# A minibinder for a Xanthomonas DUF4189 protein

A tryptophan on a β-strand is the landmark of this site on a DUF4189 domain-containing protein from Xanthomonas. Around it lie valines, a tyrosine and backbone groups available for hydrogen bonding, with charged residues toward the margins. The binder is a largely helical chain of 80 residues. All structures and binding changes described here are computational predictions, not experimental observations.

Target sequence: MKLIKYFSYLAMLLPFHAMGEGRCPPGFVPIGGQGAEGCAPIGGSSTSMPQPTGHWEKRWGAIALEDGEGGAVGVSAGKKSRRDAVGEAVNLCEKTGVSCKTFVYFNQCAALAWPGRPEHGRIIRQGAEKLQQAESLALEKCNNGGDNDCKIVYSACSYPEFRRY

Starting binder: QEFGFSGFSLSQKKALASLLEQAIENGGSDPRHVLSTLEKVDDKDLRAIVERIRKEGKEDPKAILEEVLKLVRAEIKREQ

A model of the two together, with the target as the first chain:
Amino acid sequence: MKLIKYFSYLAMLLPFHAMGEGRCPPGFVPIGGQGAEGCAPIGGSSTSMPQPTGHWEKRWGAIALEDGEGGAVGVSAGKKSRRDAVGEAVNLCEKTGVSCKTFVYFNQCAALAWPGRPEHGRIIRQGAEKLQQAESLALEKCNNGGDNDCKIVYSACSYPEFRRY
Amino acid sequence: QEFGFSGFSLSQKKALASLLEQAIENGGSDPRHVLSTLEKVDDKDLRAIVERIRKEGKEDPKAILEEVLKLVRAEIKREQ
């Protein structure tokens, strides 16, 4: 009898099925995603508990930029893997035979700011959760504490995609 | 004569041309988004160019970018 009681208690604490999202009181299950703190009752057979209908897949992007003063650039967005994002951006950047370095991002946006006055301005590759944030931060850093006539020459978002089962 | 891109440095024009080429070839970027980014640039000559191209009946983002690229390349060549 005591072992059955402990198994029942342990069965209610099968947190690996809760995906580590958070903990609900006994008789409740987590609902929502990404650490959302919602609980719904574990009712009888008439409980209309939502079932997962799919999952979010990462999406990647990259901005490759030439080492040195040539200014070659290559970009990618919305790729299913880091390798595909980096590979495409590098291939586009290195078309003329130069060497390029990558800035990689996933599940967010990125912006590329380019100075009109290169002596004090900086080429900036900036990620952020929102496009406008990435653009504003890129311009601010590109101007480098002054007015260097910076412009956004590229921006993109590589937001996750929902895939149904 | 100095129509378009007067607010862009030669370095900025070259970067823009490279990025336009990639968007037109569907390499690394969506033409619709690239066009939207161009329209947000604080440069009245660029906005006027895009508006003129649209008034000429070109609504496809890729076709608009092709015309912008042609103009940018002409400006780069003139300055070199």

The binder's first helix runs from the target's Trp114 past Val73 and Val75, while its second lies against Tyr154 and Ser155. Each candidate is built on, and compared with, the best design so far, called the template. Substitutions are always in the binder, and every residue mentioned with a number above 70 belongs to the target.

## p.Ser9Gly + p.Ala15Ile + p.Leu19Lys

Loop residue Ser9 rests against the target's Gly116. In the first helix, Ala15 meets Trp114, and Leu19 covers Val73, Val75, Val153 and Tyr154. The variant is predicted to be strongly affinity-lowering. No reliable binding arrangement emerges. Placing a charged lysine on a hydrophobic patch is a plausible cause, though the other substitutions may contribute.

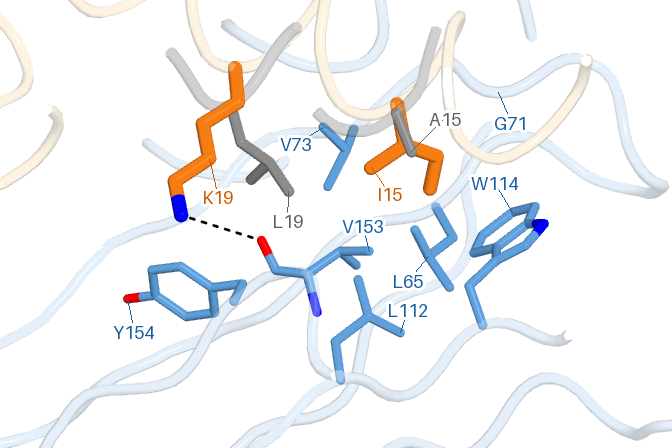
Positions of p.Leu19Lys and p.Ala15Ile near target Val73, Trp114, Val153 and Tyr154, with old side chains gray, new ones orange and target residues blue. Dashes in these pictures mark polar contacts in a single prediction; the discussion ignores those that don't recur across predictions.

## p.Gln12Asn + p.Lys40Gln

Gln12, in the first helix, hydrogen-bonds to the backbone of target Trp114 and Asp149 and lies against Trp114, Pro115, Gly116 and Lys151. Lys40, in the second, forms a salt bridge with Glu135. This candidate is expected to bind far more weakly than the template. Asn12 keeps only the Trp114 contact and finds a backbone bond to Pro115, while Gln40 merely grazes Glu135. Both the shorter reach and the lost charge probably matter.

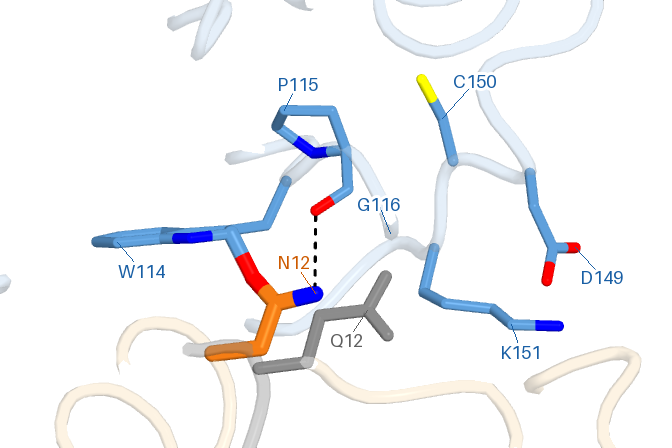
The p.Gln12Asn substitution beside target Trp114, Pro115, Asp149 and Lys151.

## p.Leu19Lys + p.Gly27Arg

Leu19 sits on the hydrophobic patch, and loop residue Gly27 skims the target's Val75, Glu88 and Leu92. Here, predicted binding gets much worse, and the binder cannot be placed with confidence. Lys19 is common to both candidates that behave this way, which strengthens the suspicion that the patch rejects charge.

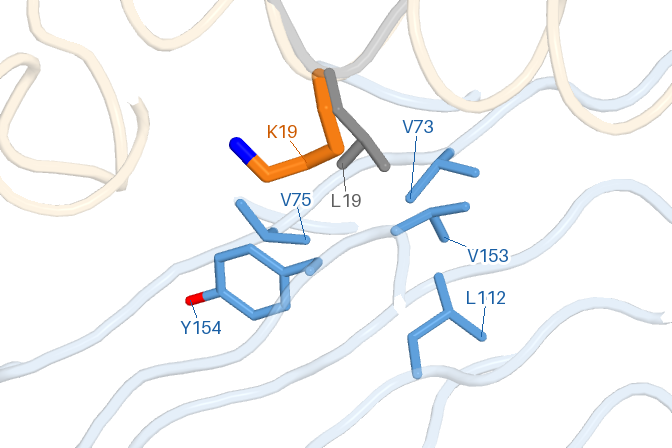
The p.Leu19Lys substitution among target Val73, Val75, Val153 and Tyr154.

## p.Phe8Ser + p.Lys40Thr

Phe8, in the opening loop, lies against target Lys151, and Lys40 pairs with Glu135. With these substitutions, modelled binding weakens. Ser8 hardly reaches Lys151, and Thr40 has no lasting partner. Either loss, the nonpolar contact or the salt bridge, could be responsible.

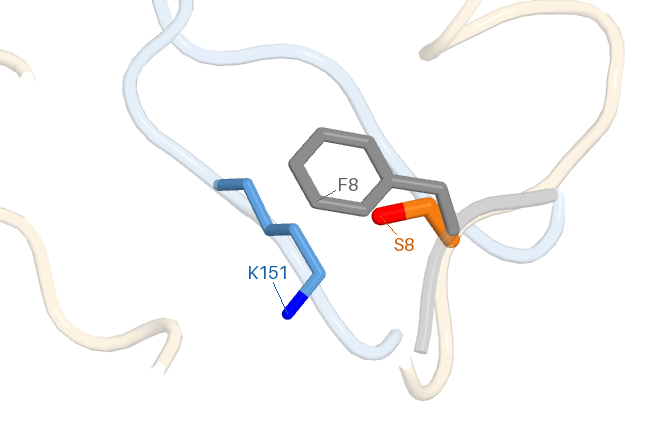
The p.Phe8Ser substitution next to target Lys151.

## p.Ser18Gln + p.Leu19Ile

Ser18 hydrogen-bonds to the backbone of target Val73, beside Leu19 on the patch. In this variant, predicted recognition of the target is improved. Gln18 bonds to the backbone of both Gly71 and Val73 and rests against Ala72 and Val73. Ile19 keeps Val75 and Tyr154, though binder His33 loses its hold on Ser155 and Ala156. Since isoleucine covers less of the patch, glutamine's longer reach is the likelier benefit. This candidate becomes the template.

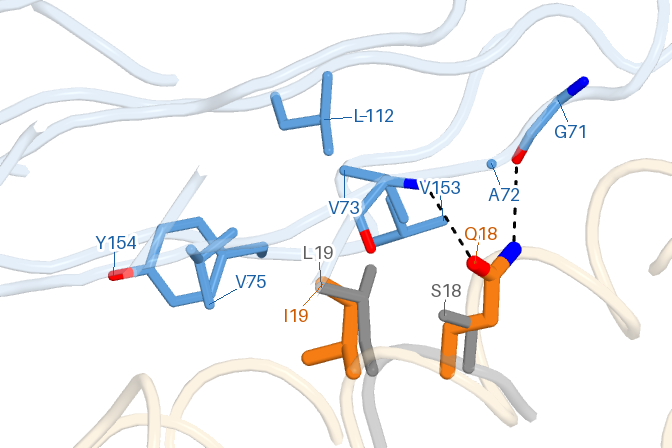
The p.Ser18Gln and p.Leu19Ile substitutions near target Gly71, Val73, Val75 and Tyr154.

## p.Gln12His + p.Ala15Leu + p.Gln22Met

Gln12 and Ala15 flank target Trp114. Farther along the helix, Gln22 bonds to the backbone of Val73 and Val75 and touches Leu92. The variant is computed to be strongly affinity-lowering. His12 trades the Asp149 bond for one to Gly116, Leu15 spreads onto Val73, Leu112 and Val153, and Met22 fits against the strand without hydrogen bonding. Binder Ile19 also loses Val75. The added nonpolar contact apparently cannot make up for these losses.

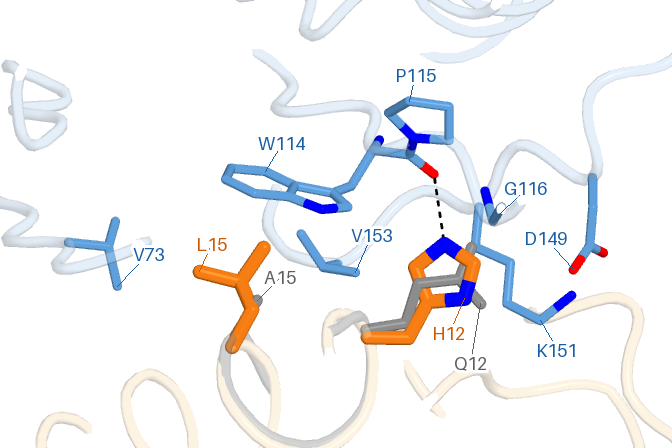
The p.Gln12His and p.Ala15Leu substitutions around target Trp114, Asp149 and Val153.

## p.Asn26Lys + p.Ser29Lys + p.His33Asn

Asn26, late in the first helix, has no stable partner. In the second helix, Ser29 touches target Tyr154 and His33 only brushes Ser155. This binder is predicted to bind more strongly than the template. It shifts position, with Lys26 forming a salt bridge to Glu88 and a backbone bond to Val75. Lys29 pairs with Glu161, while Asn33 makes no steady contact. Complementary charge probably outweighs the backbone bonds that binder Gly28 gives up. All three substitutions are carried forward.

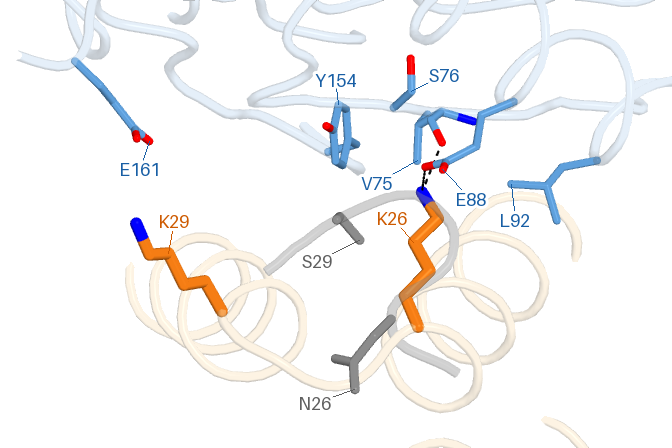
The p.Asn26Lys and p.Ser29Lys substitutions with target Val75, Glu88, Tyr154 and Glu161.

## p.Phe8Leu + p.Gln12Lys + p.Leu16Gly

Phe8 contacts target Lys151, Gln12 bonds to the backbone nearby, and Leu16, in the first helix, grazes Val153. As for this combination, computed binding gets much worse. Leu8 loses contact, and Lys12 touches Trp114 and Lys151 without the hydrogen bonds. The binder shifts, detaching its Gly7 and Ser9. A lysine beside Lys151 may be repelled, and glycine tends to destabilize a helix.

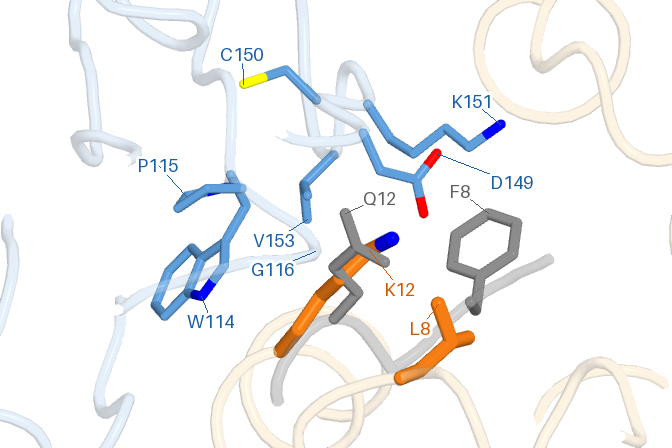
The p.Gln12Lys and p.Phe8Leu substitutions near target Trp114, Asp149 and Lys151.

## p.Ile19Leu + p.Val34Ile + p.Asp43Asn

Ile19 rests on target Val75 and Tyr154, Val34 in the second helix skims Tyr154, and loop residue Asp43 lies against Lys151. With these substitutions, predicted binding weakens. Leu19 regains Val73 and Val153, but neither Ile34 nor Asn43 holds a contact. The loss may come from the second helix, where Lys29 and Thr37 lose interactions as the binder shifts, or from removing a negative charge near Lys151.

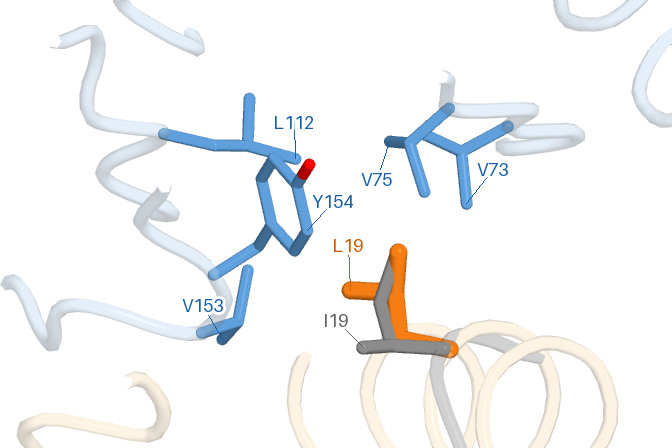
The p.Ile19Leu substitution over target Val73, Val75, Val153 and Tyr154.

## p.Gln18Trp + p.Val41Trp

Gln18 bonds to the backbone of target Gly71 and Val73, and loop residue Val41 only brushes Lys151 and Ile152. In this variant, modelled recognition is about equal to the template's. Trp18 lies against Ala72, Val73 and Lys95, and Trp41 touches Ile152 and bonds to its backbone. These gains seem to be offset by the loss of Gln18's bonds and the Glu161 salt bridge. The template stays.

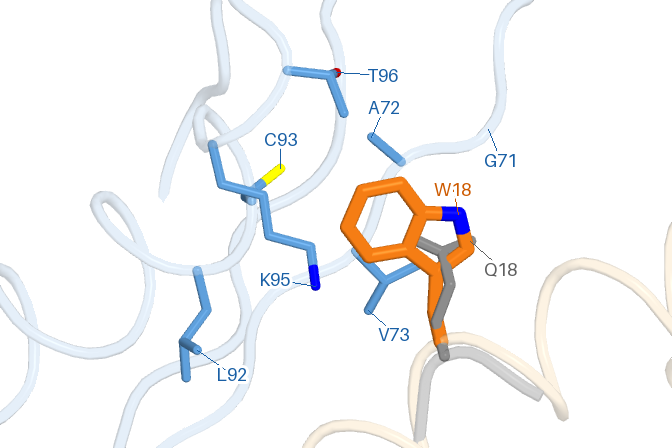
The p.Gln18Trp substitution beside target Gly71, Ala72, Val73 and Lys95.

## p.Gly7Asp + p.Ile19Leu + p.Lys40Arg

Gly7 bonds through its backbone to target Lys151, Ile19 sits on the patch, and Lys40 pairs with Glu135. The variant is predicted to be roughly affinity-preserving. Asp7 loses the bond, Leu19 covers more of the patch, and Arg40 keeps the salt bridge while reaching Leu131 and Gln132. Conserving hydrophobicity at 19 and charge at 40 appears to be tolerated. The template is unchanged.

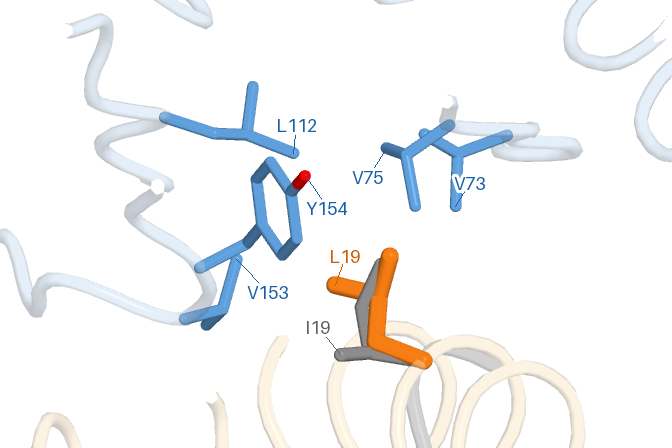
The p.Ile19Leu substitution with target Val73, Val75, Leu112 and Tyr154.

## p.Gln12Glu + p.Ala63Glu

Gln12 bonds to the backbone of target Trp114 and Asp149, whereas Ala63, in the fourth helix, has no steady contact. This binder is expected to bind about as strongly as the template. Glu63 also stays clear. Glu12 keeps glutamine's shape and packing, bonds instead to the Gly116 backbone, and forms a salt bridge with Lys151. Repulsion from nearby Asp149 may cancel that gain. Neither substitution is kept.

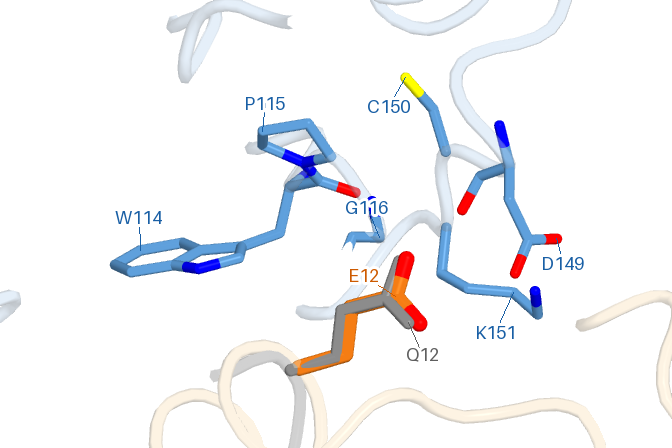
The p.Gln12Glu substitution among target Trp114, Gly116, Asp149 and Lys151.

## p.Thr37Asn + p.Val41Ile + p.Val50Leu

Thr37, in the second helix, touches target Tyr154 and bonds to the side chain and backbone of Ser155. Val41 skims Lys151 and Ile152, and Val50, in the third helix, has no target partner. For this candidate, predicted binding gets better. Asn37 keeps threonine's interactions and fits more closely against Ser155, Ile41 settles on Lys151, and Leu50 remains off the interface. Snugger packing may explain a gain that comes even as Lys29 loses Glu161. This becomes the template.

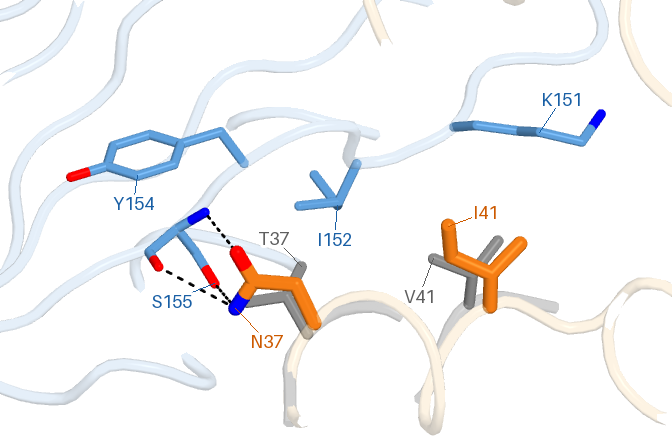
The p.Thr37Asn and p.Val41Ile substitutions along target Lys151, Ile152, Tyr154 and Ser155.

## p.Ala15Leu + p.Ile19Tyr

Ala15 meets target Trp114, and Ile19, one turn along, meets Val75 and Tyr154. With this pair, predicted binding weakens sharply, and no trustworthy complex is obtained. Enlarging both neighbours probably crowds the helix off the target.

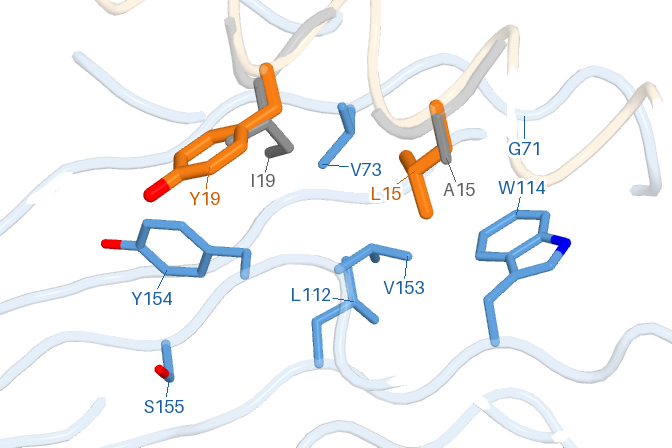
The p.Ile19Tyr and p.Ala15Leu substitutions near target Val73, Trp114, Val153 and Tyr154.

## p.Phe8Glu + p.Gln12Leu + p.Asn33Leu

Phe8 lies on target Lys151 and Gln12 bonds to the backbone nearby. In the current template, Asn33 bonds to the Ser155 backbone and touches Ala156. In this variant, computed recognition is poorer. Glu8 pairs with Lys151 but approaches the like-charged Asp149. Leu12 touches Trp114, Lys151 and Val153, and Leu33 keeps Ala156. Neither leucine side chain can hydrogen-bond, which is a likely cost.

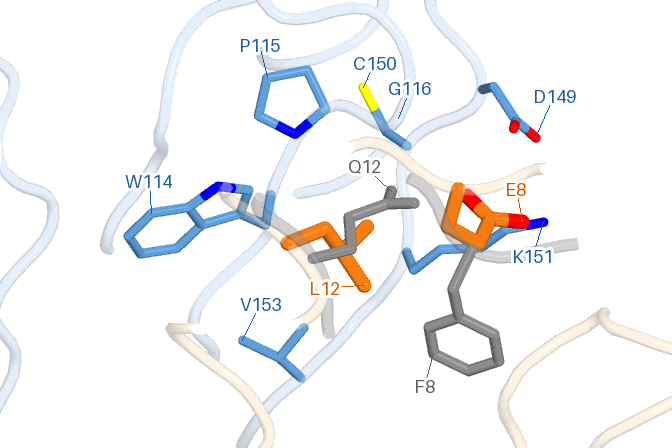
The p.Gln12Leu and p.Phe8Glu substitutions beside target Trp114, Asp149 and Lys151.

## p.Ala15Leu + p.Asn37Ser

Ala15 touches target Trp114, and Asn37 fits against Tyr154 and Ser155. The variant is predicted to be affinity-lowering. Leu15 again reaches Val73, Leu112 and Val153. Ser37 keeps the Ser155 hydrogen bonds but loses the packing, and binder Asn33 disengages. Too much bulk at 15, too little at 37, or both could be responsible.

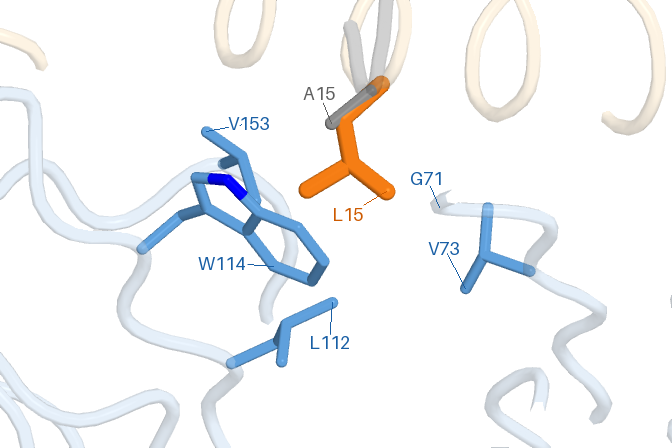
The p.Ala15Leu substitution facing target Val73, Leu112, Trp114 and Val153.

## The resulting design

The best design carries p.Ser18Gln + p.Leu19Ile + p.Asn26Lys + p.Ser29Lys + p.His33Asn + p.Thr37Asn + p.Val41Ile + p.Val50Leu. It is predicted to bind far better than the starting binder, with a confidently modelled interface.

Final binder: QEFGFSGFSLSQKKALAQILEQAIEKGGKDPRNVLSNLEKIDDKDLRAILERIRKEGKEDPKAILEEVLKLVRAEIKREQ

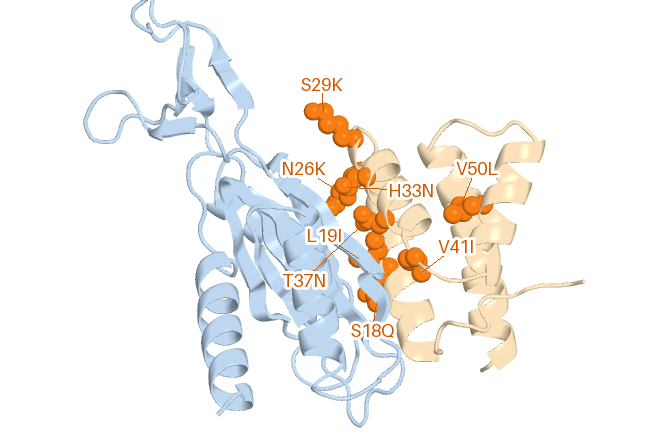
The final complex, with the target pale blue, the binder pale orange and side chains that differ from the start shown as orange spheres.

## What the target wants

Because the substitutions come in groups, each preference is an inference. The predictions favor side chains that hydrogen-bond to the target's backbone: glutamine at binder positions 12, 18 and 22, and asparagine at 33 and 37. Glutamate at 12 and tryptophan at 18 appear tolerable, and position 37 seems to need enough bulk to reach target Tyr154.

The favored nonpolar residues are alanine at 15 against Trp114, isoleucine or leucine at 19 on the hydrophobic patch, and phenylalanine at 8 and isoleucine at 41 against Lys151. At the margins, the predictions favor lysine at 26 for Glu88, lysine or arginine at 40 for Glu135, and the retained Glu25 for Lys95.

They argue against lysine or tyrosine at 19, larger residues at 15, a neutral residue at 40, and replacements at 12 that depart from glutamine's shape. Above all, they disfavor trading backbone hydrogen bonds for nonpolar bulk around Trp114.